# Fitting a nanobody to an ABM domain-containing protein

The surface this nanobody covers is part helix and part strand. The helices carry a polar stretch of glutamine, glutamate and asparagine, along with hydrophobic side chains that join those of the strands in a greasy patch. The target is an ABM domain-containing protein from Lactobacillales, and the sequence shown may be one domain of it.

Target sequence: MIIVNAKFYIKEDKKSQFLKEIEGLISASKKDEGCLEYSLYESTDNQLEFVMIENWESQEAIEKHNTNPLLLAFAKNLSTYSSKKPVLQIAETK

Starting nanobody: QVQLVETGGGLVQPGGSLRLSCTASGFSAGFSYMYWVRQAPGKGLEWLSGIKFATGKTSYARSVKGRFTISRDNAKNTLYLQMNSLQPDDTAVYFCVKRDYFIFLQETREYWGQGTQVTVSS

Modelled complex:
């Protein structure tokens, strides 16, 4: 199993728009083949910081997900919501 | 961290064949493109062939089209280069390269294998 954590840092005046757009991505991603988890969490210490926790069956499942139109659309707009660049962390479970 | 290990090089007679393998360890959330390059003694790098992971689309340099075939085994996370009709001027160190584009970061990361020697000699 592959874990992907994507940390987002969101502008205050863009938070509502970010949450609305990412909701569609979450729904679509949960339907992608090999998606085991796709959930957004908000930091209790900073309500403008989020992590997407993704669990995938395989590297192939991630590669297919990268062609998802909602992912591509979300990524195109992400810089307009962001106060700084996202952080990506990737690990494999044993 | 992505690491690449090439195998399958060696000595072969003109007209012979070899299959190079490149096994990737690690994983990526980015768009992946893998390709083969070679460096003949005293020469610069020459791109040979590539494959885009998202589409499976392959491409070839004119110098190797029809003789070399790039392929991928997703289950083994392994890239192959089948080389046929080898000639002495195919003698080189062959490198596997992985280029990942992280769309959220707008960044490209590139990983290189150590290279494997191919020698074509009569």

All structures and binding outcomes here come from computation, and none from measurement.

The nanobody starts with all three binding loops engaged. CDR1 lies against the target's I2, V4 and I90 and makes backbone hydrogen bonds to Q59 and N66. CDR2 rests on target E63, while CDR3 covers the greasy patch around F8, L71 and F74. Each variant is made from and compared with the baseline, the best design so far.

## G to L at position 30, F to S at position 31, F to V at position 104

What happens when a glycine grows and two phenylalanines shrink? Predicted affinity is about the same, and the baseline stays.

In CDR1, L30 and S31 give up their predecessors' contacts with target N66. In CDR3, V104 keeps only target P86 from the broad patch that F104 covers. The pose shifts, and the backbone hydrogen bonds of binder S28 and A29 disappear. The contacts do not explain why these losses cost so little.

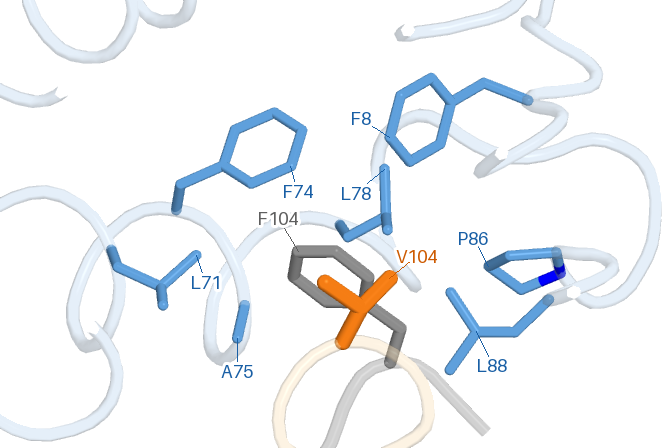
F to V at position 104, with the old side chain gray, the new one orange, and target residues including F8, F74 and P86 blue. Each close-up shows one of several predicted models, with close polar atoms joined by dashes; some don't hold up in repeat predictions, and the text doesn't count them.

## F to Y at position 27

Does a hydroxyl on this CDR1 ring matter? The variant scores level with the baseline and is not kept.

Y27 still lies against target I2 and E92 and adds a hydrogen bond to E92, but it loses I90 and A91. The polar gain may offset the lost packing.

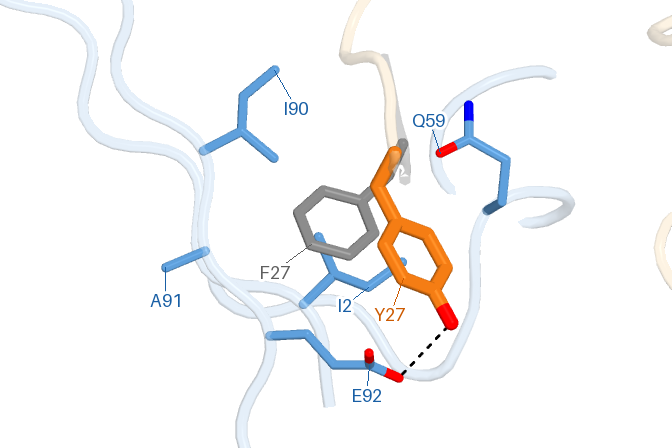
F to Y at position 27, beside target I2, I90 and E92.

## F to V at position 27, F to E at position 53

What if one ring becomes a small hydrophobe and another an acid? Predicted affinity hardly moves, so the baseline stands.

V27 retains target I2, I90 and E92, suggesting that this spot does not require a ring. In CDR2, E53 still rests on target E63 but brings two negative charges together. Any repulsion goes unseen in the combined result.

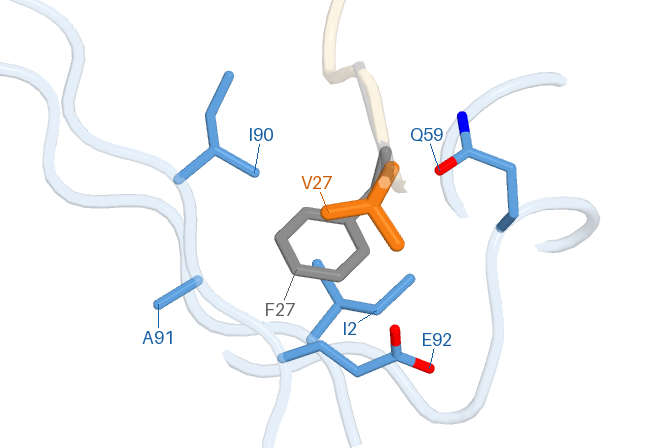
F to V at position 27, beside target I2, I90 and E92.

## F to R at position 27, F to M at position 104, E to Y at position 107

How does a new charge in CDR1 fare alongside two CDR3 mutations? The variant scores below the baseline.

It has no reliable pose, so only the old contacts offer clues. Y107 cannot keep the salt bridge from binder E107 to target K85, R27 would put a charge by target I2 and I90, and M104 removes a ring from the greasy patch. Any of these could contribute.

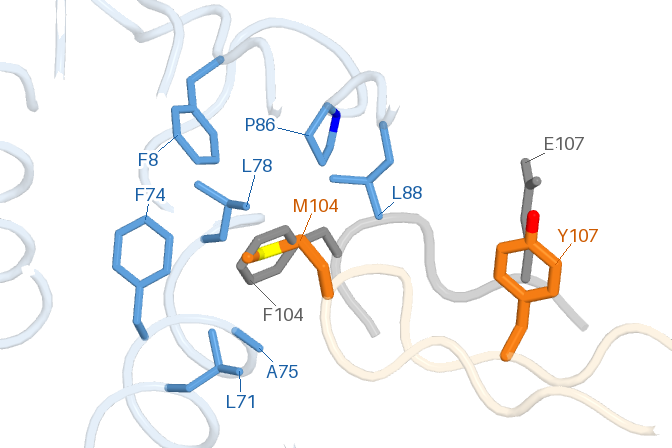
F to M at position 104 and E to Y at position 107, with target F8, F74 and P86.

## G to N at position 30

What does giving this CDR1 glycine a polar side chain do? Predicted affinity is lower.

G30 bonds to target N66 through its backbone, while the variant cannot be placed with confidence. Asparagine might disturb the loop, though glycine does not seem essential, since leucine is tolerated here in combination with other mutations.

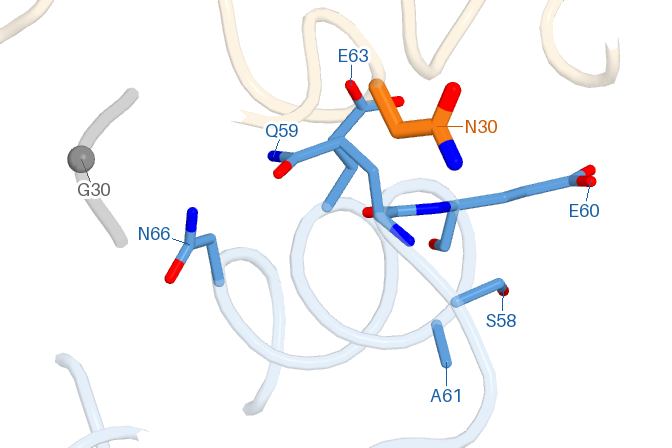
G to N at position 30, laid onto the baseline's pose near target Q59, E63 and N66.

## S to W at position 28

Is there room for the largest side chain at this CDR1 position? The variant scores about even with the baseline, which stays.

S28 bonds to target Q59 through its backbone, which may leave some freedom in the side chain. The variant's pose is uncertain, however, so no contacts can be assigned to W28.

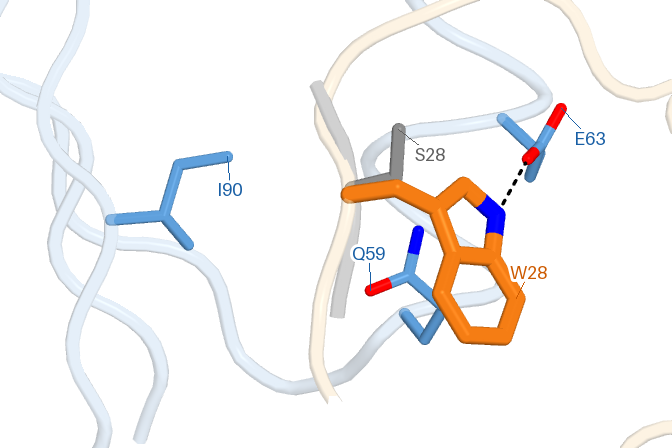
S to W at position 28, near target Q59, E63 and I90.

## F to M at position 27, S to I at position 28, F to Y at position 102

What comes of two aliphatic side chains in CDR1 and an extra hydroxyl in CDR3? Together they lower predicted affinity.

In the baseline, F27 covers target I2 and I90, S28 bonds to target Q59, and F102 leans on target L88. A hydroxyl beside that leucine could be costly, but without a dependable pose or separate mutations the cause stays open.

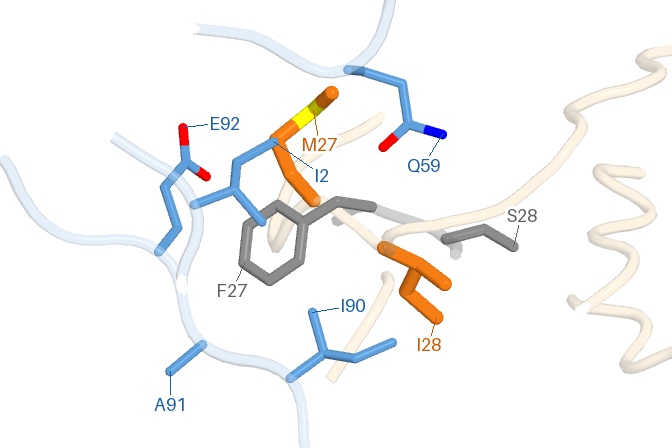
F to M at position 27 and S to I at position 28, near target I2, Q59 and I90.

## S to T at position 28, F to Y at position 104

Do an added methyl and an added hydroxyl change the ranking? Predicted affinity is essentially unchanged, and neither is carried forward.

T28 loses the backbone bond and only grazes target Q59 and I90. Y104 meets target A6, F8, L71 and F74 and hydrogen-bonds to target Y38 and E54, but leaves A75, L78 and P86. Binder I103 gains target L71. These gains and losses plausibly cancel.

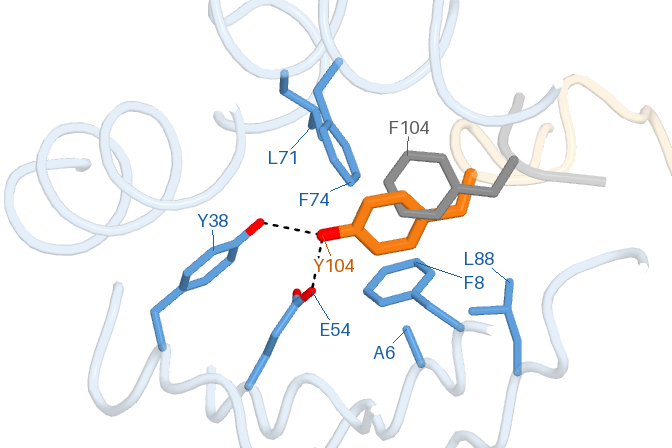
F to Y at position 104, among target F8, Y38, E54 and F74.

## F to G at position 31

What happens when this CDR1 side chain is removed altogether? The variant scores above the baseline and replaces it.

F31 presses on target N66, whereas G31 only brushes E63 and N66. The gains lie elsewhere: binder S32 makes a backbone hydrogen bond to target E63, F53 reaches target E60, and I103 reaches target L71, although F104 loses target A75. Removing the ring may let the loops settle closer to the helices.

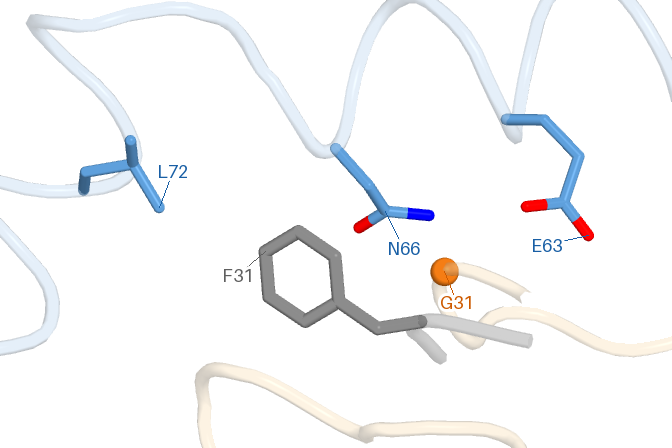
F to G at position 31, near target E63, N66 and L72.

## S to L at position 28, F to K at position 53, Q to A at position 106

How does one mutation in each loop fare? Predicted affinity is far lower.

Lysine might seem suited to target E60 and E63, where F53 rests, but no trustworthy pose emerges to support that pairing. S28 bonds through its backbone and Q106 scarcely reaches target A75, so the old contacts do not explain the size of the drop.

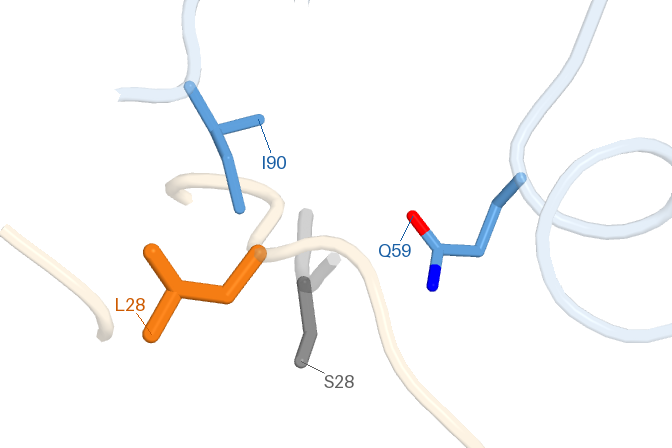
S to L at position 28, near target Q59 and I90.

## A to H at position 54

What does a larger side chain do here in CDR2? This variant scores below the baseline.

A54 skims target E63 and T67. H54 settles against T67, but the nanobody's N74 loses its contact with target E60. The ring may gain its own contact at the cost of a neighbor's fit.

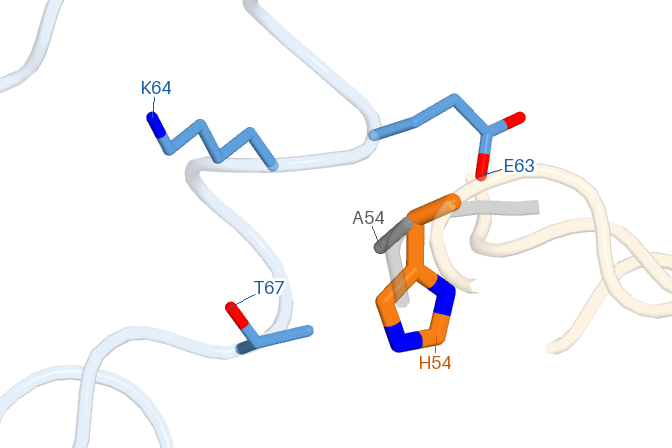
A to H at position 54, beside target E63, K64 and T67.

## I to W at position 103

And what does a larger side chain do in CDR3? Predicted affinity is higher, and W103 joins G31 in the baseline.

I103 touches target L71, L72 and A75. W103 keeps both leucines, trades A75 for N66, and hydrogen-bonds to the N66 backbone. Binder G31 also gains a backbone bond to N66, and E107 packs against target K85. Tryptophan, a broad ring with a hydrogen bond donor, seems suited to this border between greasy and polar surface.

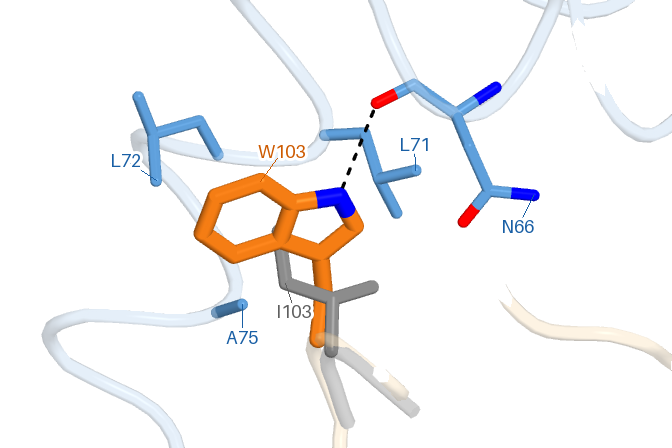
I to W at position 103, beside target N66, L71 and L72.

## A to Y at position 29

Can a ring take the place of this CDR1 alanine? The variant scores far below the baseline.

A29 tucks its methyl against target V4 while its backbone bonds to N66. No reliable pose is found with tyrosine, which is probably too large for the space and may dislodge the loop.

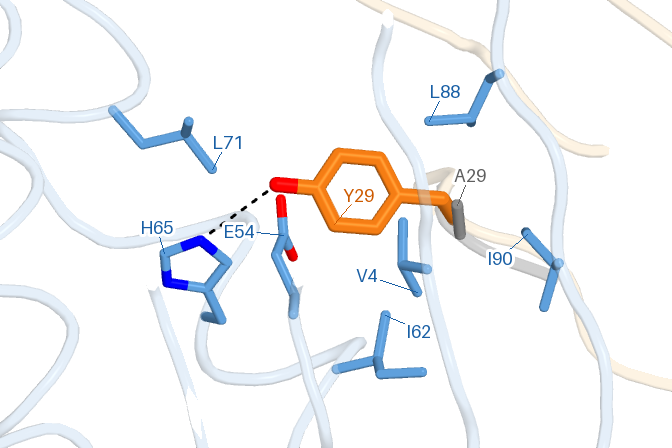
A to Y at position 29, among target V4, I62, L88 and I90.

## F to Y at position 27, A to V at position 54, F to L at position 104

What do three fairly conservative mutations do together? Predicted affinity is higher, and all three enter the baseline.

Y27 keeps target I2, I90 and E92 and adds a hydrogen bond to E92. V54 fits against target E63 and T67. L104 holds target F8, L71, F74, A75 and L78 but releases A6 and L25. Elsewhere, binder N74 loses a hydrogen bond to target E60, W103 loses target L71, and L105 loses target K85. No single mutation can take the credit, and Y27 alone makes little difference in the starting design.

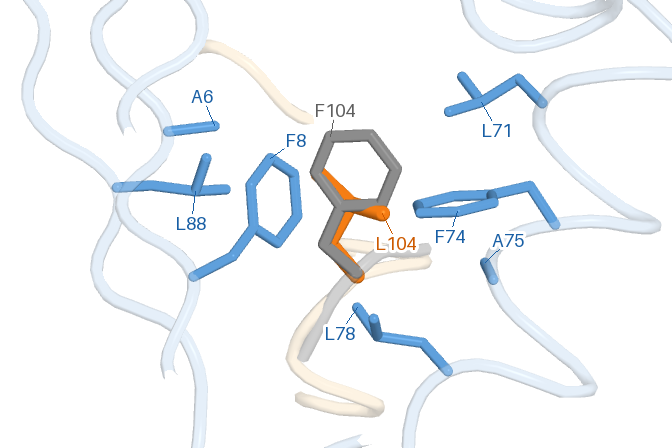
F to L at position 104, among target F8, L71, F74 and L78.

## F to I at position 53, V to A at position 54

What if CDR2 is trimmed at two adjacent positions? The variant scores above the baseline and takes its place.

I53 keeps target E63 and lets go of E60, while the restored A54 keeps E63 and lets go of T67. Lost contacts do not explain a gain, though a slimmer loop may sit more easily on the helix.

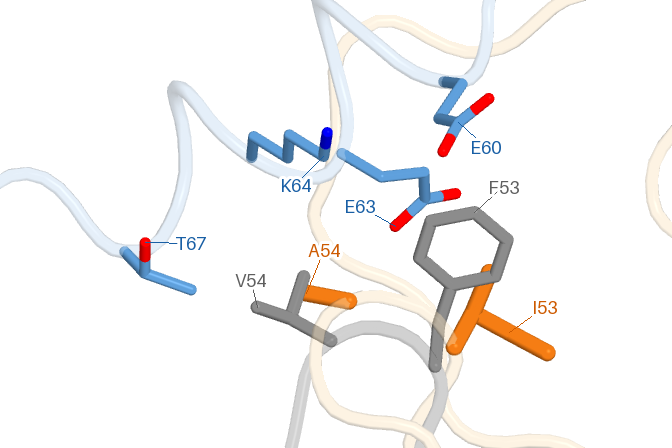
F to I at position 53 and V to A at position 54, beside target E60, E63 and T67.

## A to V at position 29, L to G at position 105

What follows from adding bulk in CDR1 while removing it in CDR3? Predicted affinity is much lower, and the baseline stays.

The pose is unresolved. Valine may crowd the place where A29 meets target V4, and glycine removes the side chain that covers target P86 and L88. Either or both could be responsible.

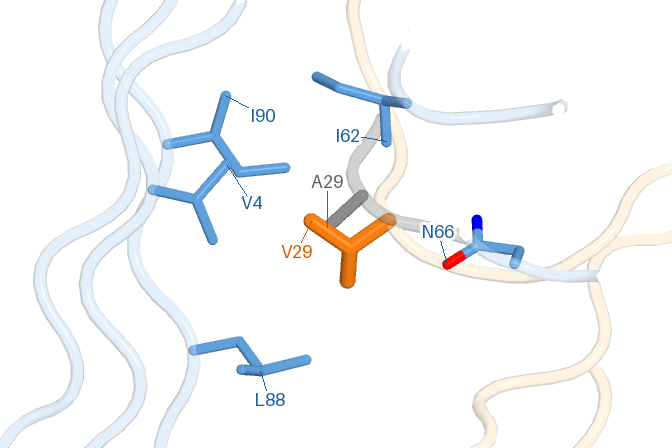
A to V at position 29, near target V4, I62 and N66.

## The final design and what the target wants

The best design overall carries F to Y at position 27, F to G at position 31, F to I at position 53, I to W at position 103 and F to L at position 104. Its predicted affinity is far higher than the start's, and its interface is modelled with confidence.

Final nanobody: QVQLVETGGGLVQPGGSLRLSCTASGYSAGGSYMYWVRQAPGKGLEWLSGIKIATGKTSYARSVKGRFTISRDNAKNTLYLQMNSLQPDDTAVYFCVKRDYFWLLQETREYWGQGTQVTVSS

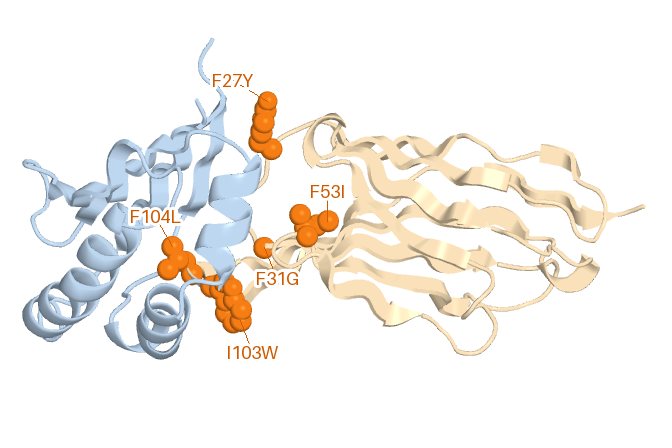
The final complex, with the target pale blue, the nanobody pale orange, and side chains that differ from the start as orange spheres.

In CDR1, the predictions favor small residues that let the backbone bond to target Q59, E63 and N66, especially alanine at 29 and glycine at 31. Position 27 accepts valine, phenylalanine or tyrosine over target I2, with tyrosine also bonding to E92. In CDR2, they favor the compact pair I53 and A54 against target E63.

In CDR3, they favor tryptophan at 103, spanning target N66 and L72, and a largely hydrophobic residue such as leucine at 104 for the patch around target F8 and F74. Binder F102 and L105 cover target L88, and E107 pairs with target K85. Variants that alter these three score lower, though always with other mutations present.

The predictions argue against enlarging binder A29, and against asparagine at 30 or histidine at 54.